# Antibody substitutions against a Eubacterium thioredoxin family protein

The target was a thioredoxin family protein from Eubacterium.

Target sequence: MIKIIDCYTPWCVACKNTDVIMESIKDIYEKKVEIQKIDMDKHPEIAEKLGVRSVPAVFFIKNGEVQEAVYGVKLLEQYYEILEKLLVEENV

Starting antibody Fv, with VH and VL each numbered sequentially: VH: EVQLVESGGVVVQPGGSLRLSCAASGFDFSKYKMSWVRQAPGKGLEWVSLIKKDGSETYYADSVKGRFTISRDNSKNSLYLQMSSLRAEDTALYYCASEYYKPSGKRPVLKVVWGKGTTVTVSS VL: DIQMTQSPSSLSASVGDRVTITCQASQVIDSLLNWYQQKPGKAPKLLIYDATRLQTGVPSRFSGSGSGTDFTFTISSLQPEDIATYYCQQLFDTPYTFGPGTKVDIK

A model of the two together, with the target as the first chain:
Amino acid sequence: MIKIIDCYTPWCVACKNTDVIMESIKDIYEKKVEIQKIDMDKHPEIAEKLGVRSVPAVFFIKNGEVQEAVYGVKLLEQYYEILEKLLVEENV
Amino acid sequence: EVQLVESGGVVVQPGGSLRLSCAASGFDFSKYKMSWVRQAPGKGLEWVSLIKKDGSETYYADSVKGRFTISRDNSKNSLYLQMSSLRAEDTALYYCASEYYKPSGKRPVLKVVWGKGTTVTVSS
Amino acid sequence: DIQMTQSPSSLSASVGDRVTITCQASQVIDSLLNWYQQKPGKAPKLLIYDATRLQTGVPSRFSGSGSGTDFTFTISSLQPEDIATYYCQQLFDTPYTFGPGTKVDIK
Repeated sequence: MIKIIDCYTPWCVACKNTDVIMESIKDIYEKKVEIQKIDMDKHPEIAEKLGVRSVPAVFFIKNGEVQEAVYGVKLLEQYYEILEKLLVEENV
Repeated sequence: EVQLVESGGVVVQPGGSLRLSCAASGFDFSKYKMSWVRQAPGKGLEWVSLIKKDGSETYYADSVKGRFTISRDNSKNSLYLQMSSLRAEDTALYYCASEYYKPSGKRPVLKVVWGKGTTVTVSS
Repeated sequence: DIQMTQSPSSLSASVGDRVTITCQASQVIDSLLNWYQQKPGKAPKLLIYDATRLQTGVPSRFSGSGSGTDFTFTISSLQPEDIATYYCQQLFDTPYTFGPGTKVDIK
């Protein structure tokens, strides 16, 4: 199980791209990933713990530890590369 | 054999109602999101509606919102389109289409099935 | 709504020619774009998904490129069986709009 932390704010225009990507990932990897969206304006303590300085920011967590982080607007292909790698390592 | 078979297309009067069905076979229907796509005679493809694999969310083109309802019954491997307040511009060949991204250990692979379509004619 | 345009609307080419079709989105759609082939009287057939990925069983003469708003579909060496209309479709945001189509004929 990979936990994904999707850091956003309600006023973030660029986060729309990430929202679309996260919906695709949720649909494709359903029981293998859990996605949690976190509003950084409401949860500055989480932003501090993760080192988030700007949104969008996406963190990939396995066994309570951050494995990968994606910052800014990135292509769906980059998210596939991360998830396929992490899920292969989990199955081994 | 993997297939989608649409049915229910007939000639209907303006303002009328019609229910289209799409029967799936040869694959796990419950893994696929389903869409209706239509094509007016001599025209291009027009996306009409989509339903998520568990039926939890539905989406519509603006031209059909409030008049068409998409639904599915995964126990019967069936997709439906309930159409009401039909108009002449709804005249088209209606396809059901499916997609499923399958994780593969490298990159997800897209699985797609299309039906052959069923014709709806709205004419007085 | 995201509008999709295609260019050209039609073309005629000889067997063996390189054919290029472009598709443009009215806003950024990442790489969430499919290319379909439709032969007369048949259902659409998916050729390319996610802008660049060749569908299983599709000949390697077909390819796609681009991301963002500008996308290109290429037939490297046109064959007689490639007579069809080609459509792009964005899958970024609903409604998942199609382009208007490009009709490809053989001279």

All structures and outcomes described here are computed predictions, and none has been checked by experiment.

## VL L32F

The first candidate, VL L32F in CDR-L1, ranked higher than the starting design. The leucine had touched only target L76, whereas phenylalanine also reached V20, I21 and S24. Its broad ring probably covered this largely hydrophobic helical surface more completely. Nearby, VL D30 gained packing and a hydrogen bond with target N17, and VL R53 formed a salt bridge with target E77. This candidate became the working design.

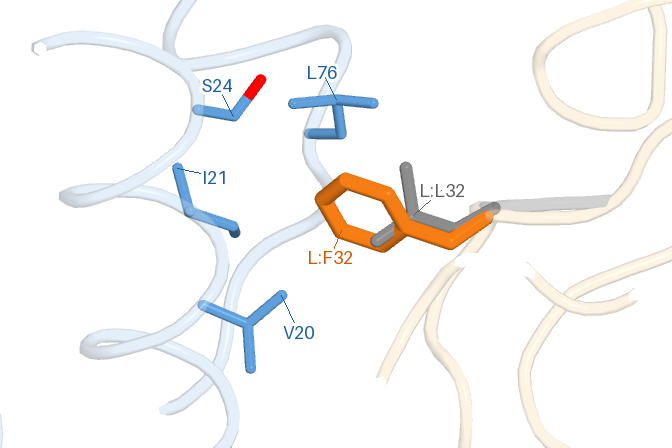
VL L32F beside target V20, I21, S24 and L76, with the old side chain in gray, the new one in orange and target residues in blue. These views use one predicted model apiece and draw its polar contacts as dashes; the text counts only contacts that most of the models share.

## VL D93T

With VL D93T in CDR-L3, predicted affinity was essentially unchanged. The aspartate had formed a salt bridge with target K16, and threonine made no lasting contact. That charge pair apparently contributed little, as is common when water competes for both partners. The working design kept the aspartate.

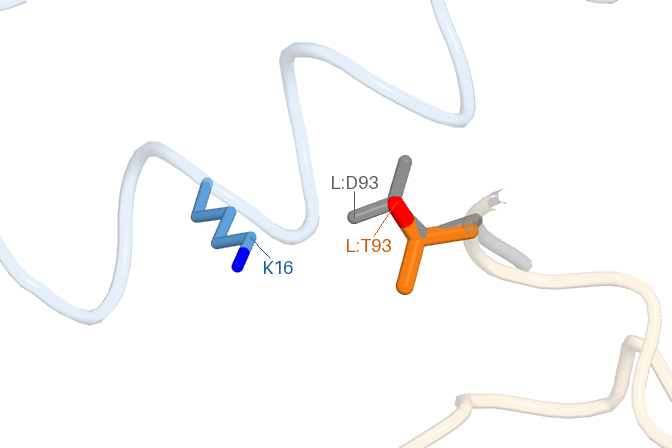
VL D93T beside target K16.

## VH R107P/VL F32L

Combining VH R107P in CDR-H3 with VL F32L gave a much lower predicted affinity. The arginine had packed against target E77 and Y80 and paired with the charge of E77, while proline retained only the Y80 contact. The restored VL leucine again touched L76 alone, and VL R53 lost its own salt bridge to E77. Undoing the earlier gain likely explained part of the drop and removing the arginine the rest, although VH R107P was never tried alone.

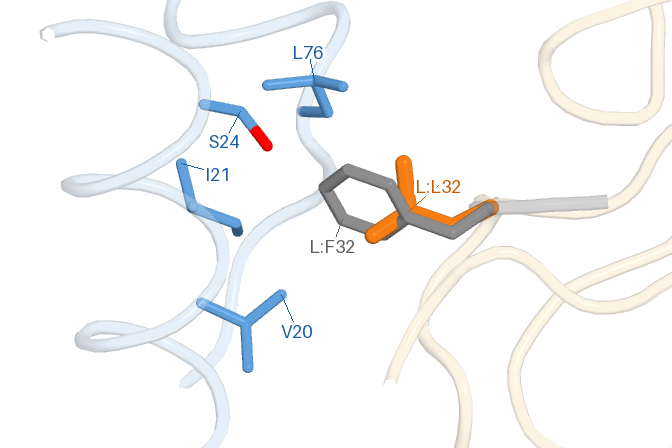
VL F32L beside target V20, I21, S24 and L76.

## VH P108N

VH P108N ranked far below the working design. This CDR-H3 proline had rested against target I28, Y80 and E84. The asparagine variant could not be placed reliably on the target, so its contacts were unknown. Proline offers a compact nonpolar surface and restricts the backbone, and a flexible polar residue may have sacrificed both advantages.

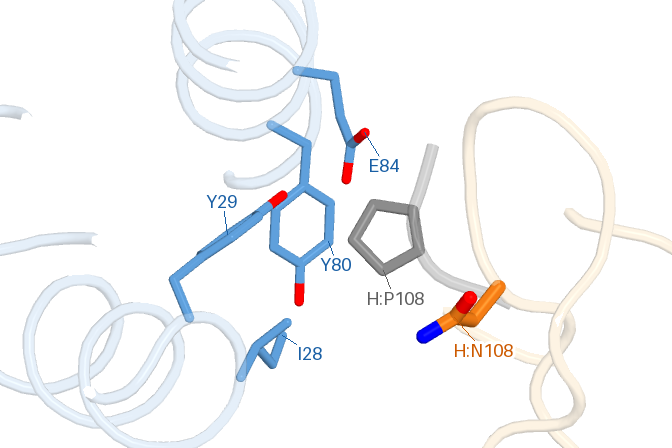
VH P108N, overlaid on the working design's pose, beside target I28, Y29, Y80 and E84.

## VL V28S/F92R

Predicted affinity fell sharply for VL V28S/F92R. In CDR-L1, VL V28 had only grazed target N17, whereas VL F92 in CDR-L3 had packed against target K16, N17 and V20. No dependable pose emerged for the candidate. Replacing that ring with a positive charge near target K16 was a plausible cause, but the paired substitutions could not be judged separately.

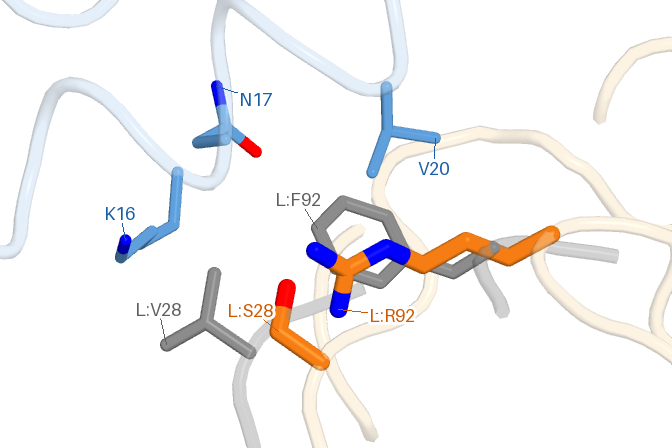
VL V28S/F92R beside target K16, N17 and V20.

## VL D30W

The candidate carrying VL D30W ranked much lower. The CDR-L1 aspartate had packed against target N17 and L75 and made hydrogen bonds to N17 and the backbone of L76. Tryptophan lay against target A14, N17 and V73 without those bonds. Across the interface, VH K53 lost its salt bridge to target D27, VH K106 its backbone bond to E84, and VH R107 its packing on Y80. The bulky ring seemed to disturb a site better suited to a small polar group.

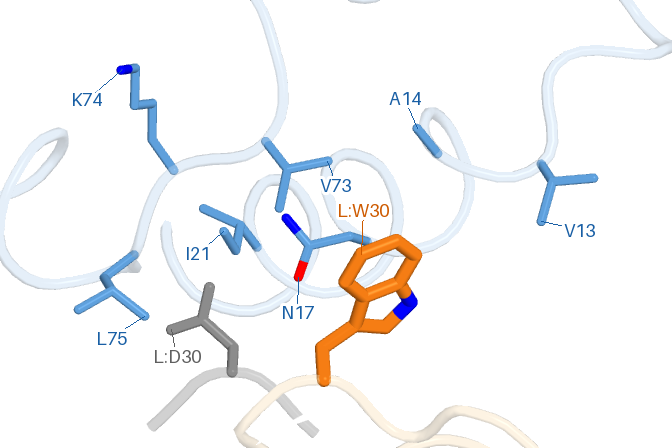
VL D30W beside target V13, A14, N17, I21, V73, K74 and L75.

## VH K53S/VL F92I

Pairing VH K53S with VL F92I lowered predicted affinity greatly. The CDR-H2 lysine had formed salt bridges with target D27 and E30 and a hydrogen bond to the D27 backbone, while VL F92 had covered target K16, N17 and V20. The modelled complex was too uncertain to show new contacts. Serine lacks lysine's reach and charge, and isoleucine lacks a flat ring, so either change could have been responsible.

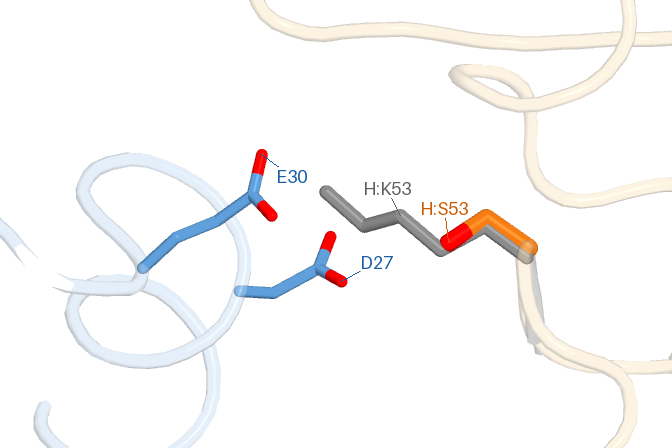
VH K53S, overlaid on the working design's pose, beside target D27 and E30.

## VH P103I/VL F92H

VH P103I/VL F92H ranked lower than the working design. In CDR-H3, isoleucine preserved the proline's contacts with target I28 and Y29 and added K32, while VH P108 also reached Y29. The VL histidine, however, held only target V20, giving up K16 and N17, and VL D30 lost its hold on N17 too. The contact losses clustered around the smaller, more polar histidine, which suggested, without proving, that the cost lay there.

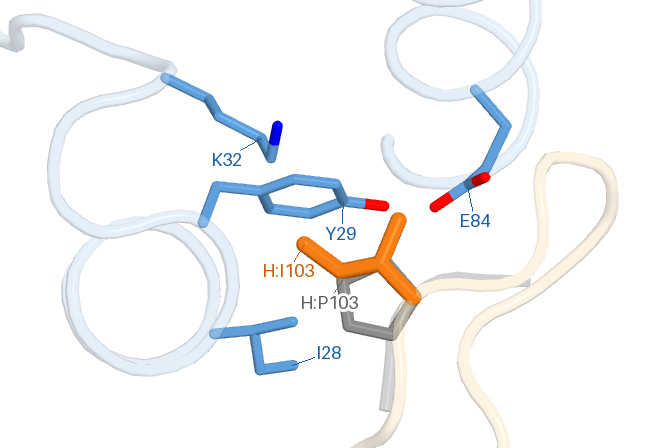
VH P103I beside target I28, Y29, K32 and E84.

## VH P108V

For VH P108V, predicted affinity was far lower, and the antibody shifted on the target. Valine kept the proline's contact with target Y80 but left I28 and E84 for L76 and E77, forming a backbone hydrogen bond to E77. VH G105 and VH K106 lost their backbone bonds to target E84, and several CDR-H3 residues found new partners. Nonpolar character alone was insufficient, perhaps because the loop depended on proline's shape.

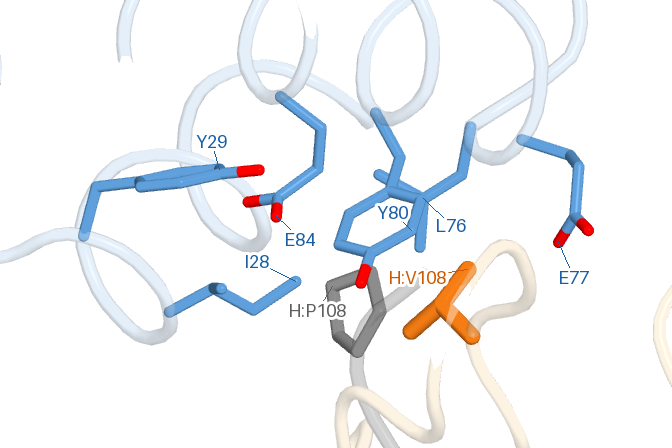
VH P108V beside target I28, Y29, L76, E77, Y80 and E84.

## VL F32L/L91F

The VL F32L/L91F candidate ranked lower. Leucine at VL 32 again gave up target V20, I21 and S24, retaining L76, and VL D30 stopped packing against target N17. Neither leucine nor phenylalanine at VL 91, in CDR-L3, made steady contact with the target. A ring at that position evidently could not make up for the one removed from CDR-L1.

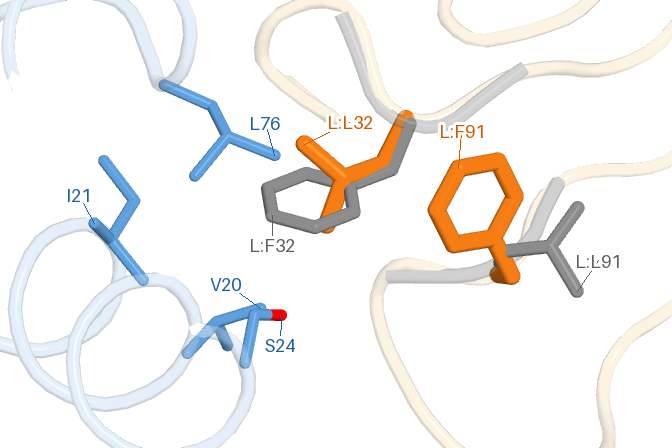
VL F32L/L91F beside target V20, I21, S24 and L76.

## VH P108M

VH P108M brought a steep drop in predicted affinity. No trustworthy pose was obtained to show what replaced the proline's packing against target I28, Y80 and E84. Methionine is hydrophobic but long and flexible, so the result again suggested a need for compactness or backbone restraint.

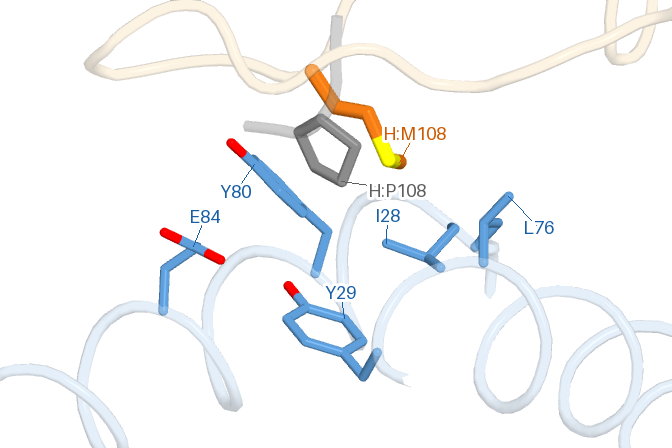
VH P108M beside target I28, Y29, L76, Y80 and E84.

## VH K53Y

On its own, VH K53Y ranked far lower. Tyrosine packed against target E30 and hydrogen-bonded to it, but the lysine's salt bridges to D27 and E30 and its bond to the D27 backbone were gone. Neighboring VH K52 picked up a salt bridge to target D27 without rescuing the candidate, and VL D30 lost packing on target N17. This isolated substitution suggested that the acidic patch favored a positive charge at VH 53.

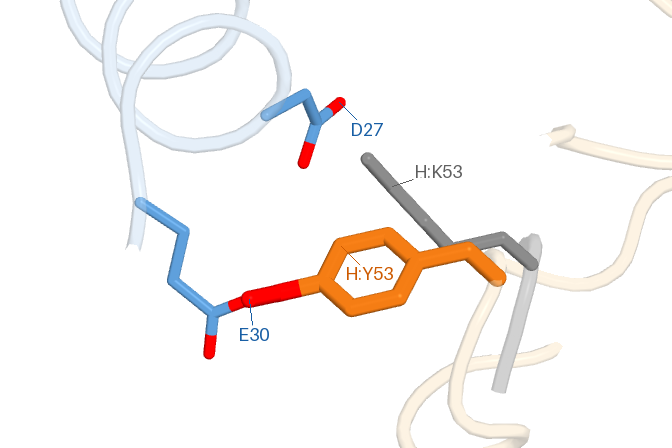
VH K53Y beside target D27 and E30.

## VH P103Y

Predicted affinity was higher with VH P103Y. The proline had touched target I28 and Y29, while tyrosine left I28 and spread across Y29, K32 and L87. VH P108 also gained target Y29 but lost E84, and the backbone bonds from VH G105 and VH K106 to E84 disappeared. Packing a large ring against aromatic and aliphatic side chains apparently outweighed those losses. The substitution joined VL L32F in the working design.

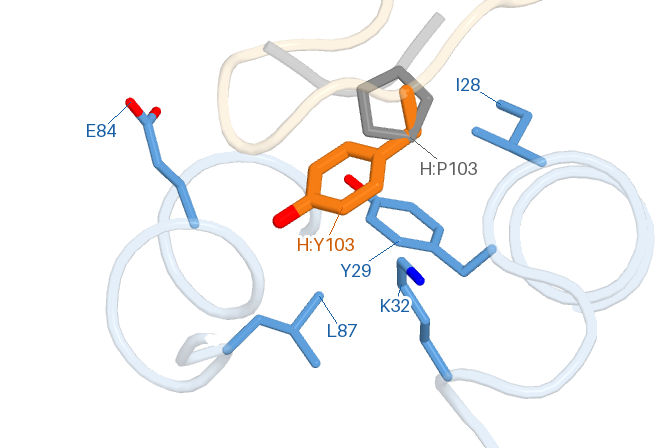
VH P103Y beside target I28, Y29, K32, E84 and L87.

## VL S31E

VL S31E in CDR-L1 ranked lower than the updated working design. Serine had only brushed target L75. Glutamate packed against L75 and L76 and hydrogen-bonded to the L76 backbone, but VL D30 lost its own bond to that backbone. The bond had merely changed hands, and placing another negative charge beside leucines, near VL D30 and target E77, may have been costly.

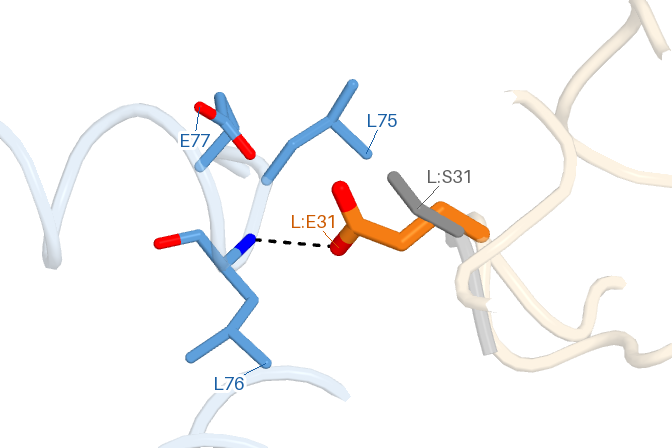
VL S31E beside target L75, L76 and E77.

## VL D30N/S31I

Together, VL D30N/S31I raised predicted affinity. Asparagine preserved the aspartate's hydrogen bonds to target N17 and the L76 backbone, kept its packing on L75 though not on N17, and added a bond to the K74 backbone. Unlike a charged aspartate, its amide can donate hydrogen bonds as well as accept them. Isoleucine turned serine's marginal contact into packing against target L75, L76 and E77. Either substitution might have supplied the gain, and both entered the working design.

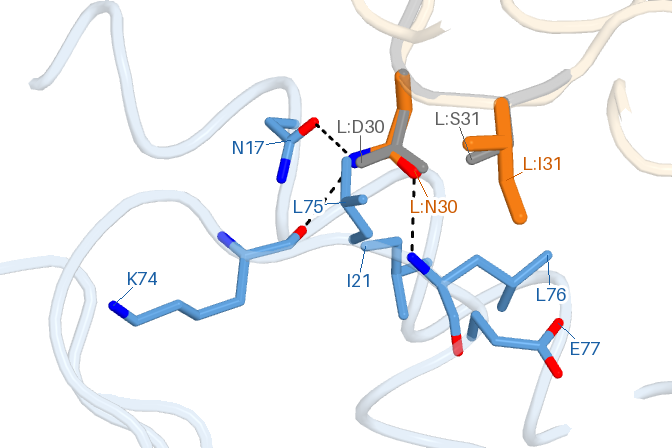
VL D30N/S31I beside target N17, I21, K74, L75, L76 and E77.

## VH Y101N/VL N30R

The combination VH Y101N/VL N30R ranked much lower. The CDR-H3 tyrosine had packed against target I28, and the VL asparagine had bonded to target N17 and the backbone of K74 and L76. The candidate's placement was too doubtful to assign contacts. Losing the ring, or forcing a long charged side chain into a close polar site, could each have explained the decline.

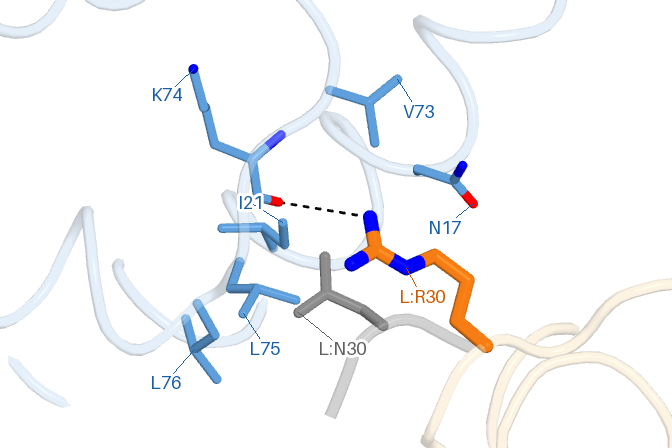
VL N30R beside target N17, I21, V73, K74, L75 and L76.

## VH K106Q/VL D50G

VH K106Q/VL D50G ranked about level with the working design. At VH 106, lysine and glutamine alike scarcely met target E84. In CDR-L2, glycine removed a negative charge close to target E77 and made no steady contact, while VH R107 lost its packing on E77. Any relief of repulsion may have been small or offset. Neither substitution was carried forward.

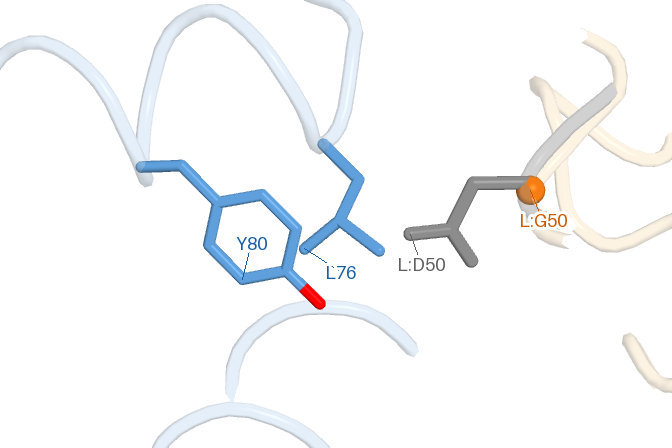
VL D50G beside target L76 and Y80.

## VH P108T

With VH P108T, predicted affinity was lower. The proline had by then been packing against target I28, Y29 and Y80. Threonine kept I28 and hydrogen-bonded to Y29 but lost Y80, and VH R107 lost both its packing and its salt bridge with target E77. New contacts from VL D50 and VL R53 to target Y80, and a salt bridge from VL R53 to E84, did not compensate. Even a small replacement seemed unable to position the loop as proline had.

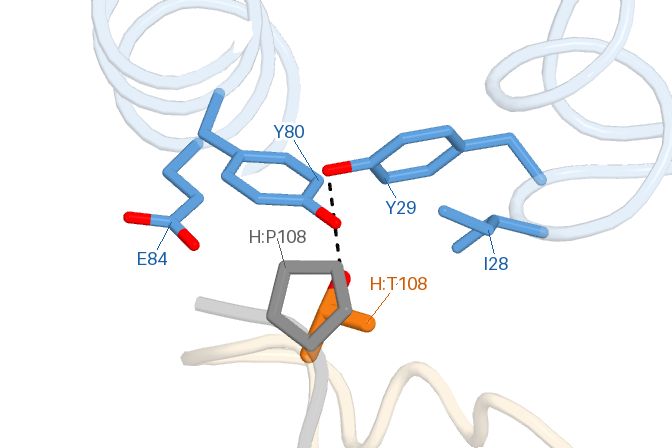
VH P108T beside target I28, Y29, Y80 and E84.

## What the target wants from a binder

The best design carried VH P103Y and VL D30N/S31I/L32F. It ranked far higher than the starting design, and its interface was predicted with confidence.

Final sequence: VH: EVQLVESGGVVVQPGGSLRLSCAASGFDFSKYKMSWVRQAPGKGLEWVSLIKKDGSETYYADSVKGRFTISRDNSKNSLYLQMSSLRAEDTALYYCASEYYKYSGKRPVLKVVWGKGTTVTVSS VL: DIQMTQSPSSLSASVGDRVTITCQASQVINIFLNWYQQKPGKAPKLLIYDATRLQTGVPSRFSGSGSGTDFTFTISSLQPEDIATYYCQQLFDTPYTFGPGTKVDIK

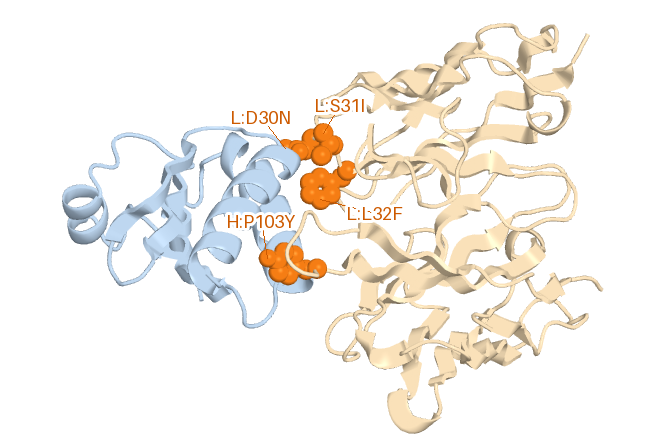
The whole final complex, with the target in pale blue, the antibody in pale orange and side chains that differ from the start as orange spheres.

The predictions favored aromatic packing at separate parts of the target: VL F32 over target V20, I21, S24 and L76, and VH Y103 against target Y29, K32 and L87. Between the VL phenylalanine and the target's K74–L76 loop, they favored a small polar residue at VL 30 next to a hydrophobic one at VL 31, with asparagine and isoleucine supported as a pair.

They also favored keeping lysine at VH 53 for target D27 and E30, and proline at VH 108 for target I28, Y29 and Y80. VH Y101 on target I28, VH R107 on E77 and Y80, and VL F92 on K16, N17 and V20 looked worth preserving, although each was changed only alongside another residue. The salt bridge from VL D93 to target K16 appeared dispensable, and changing VH 106 and VL 50 together made little difference.

The changes to avoid, on these predictions, were bulk at VL 30, a negative charge at VL 31, a return to leucine at VL 32, loss of the positive charge at VH 53, and every tested replacement of VH P108.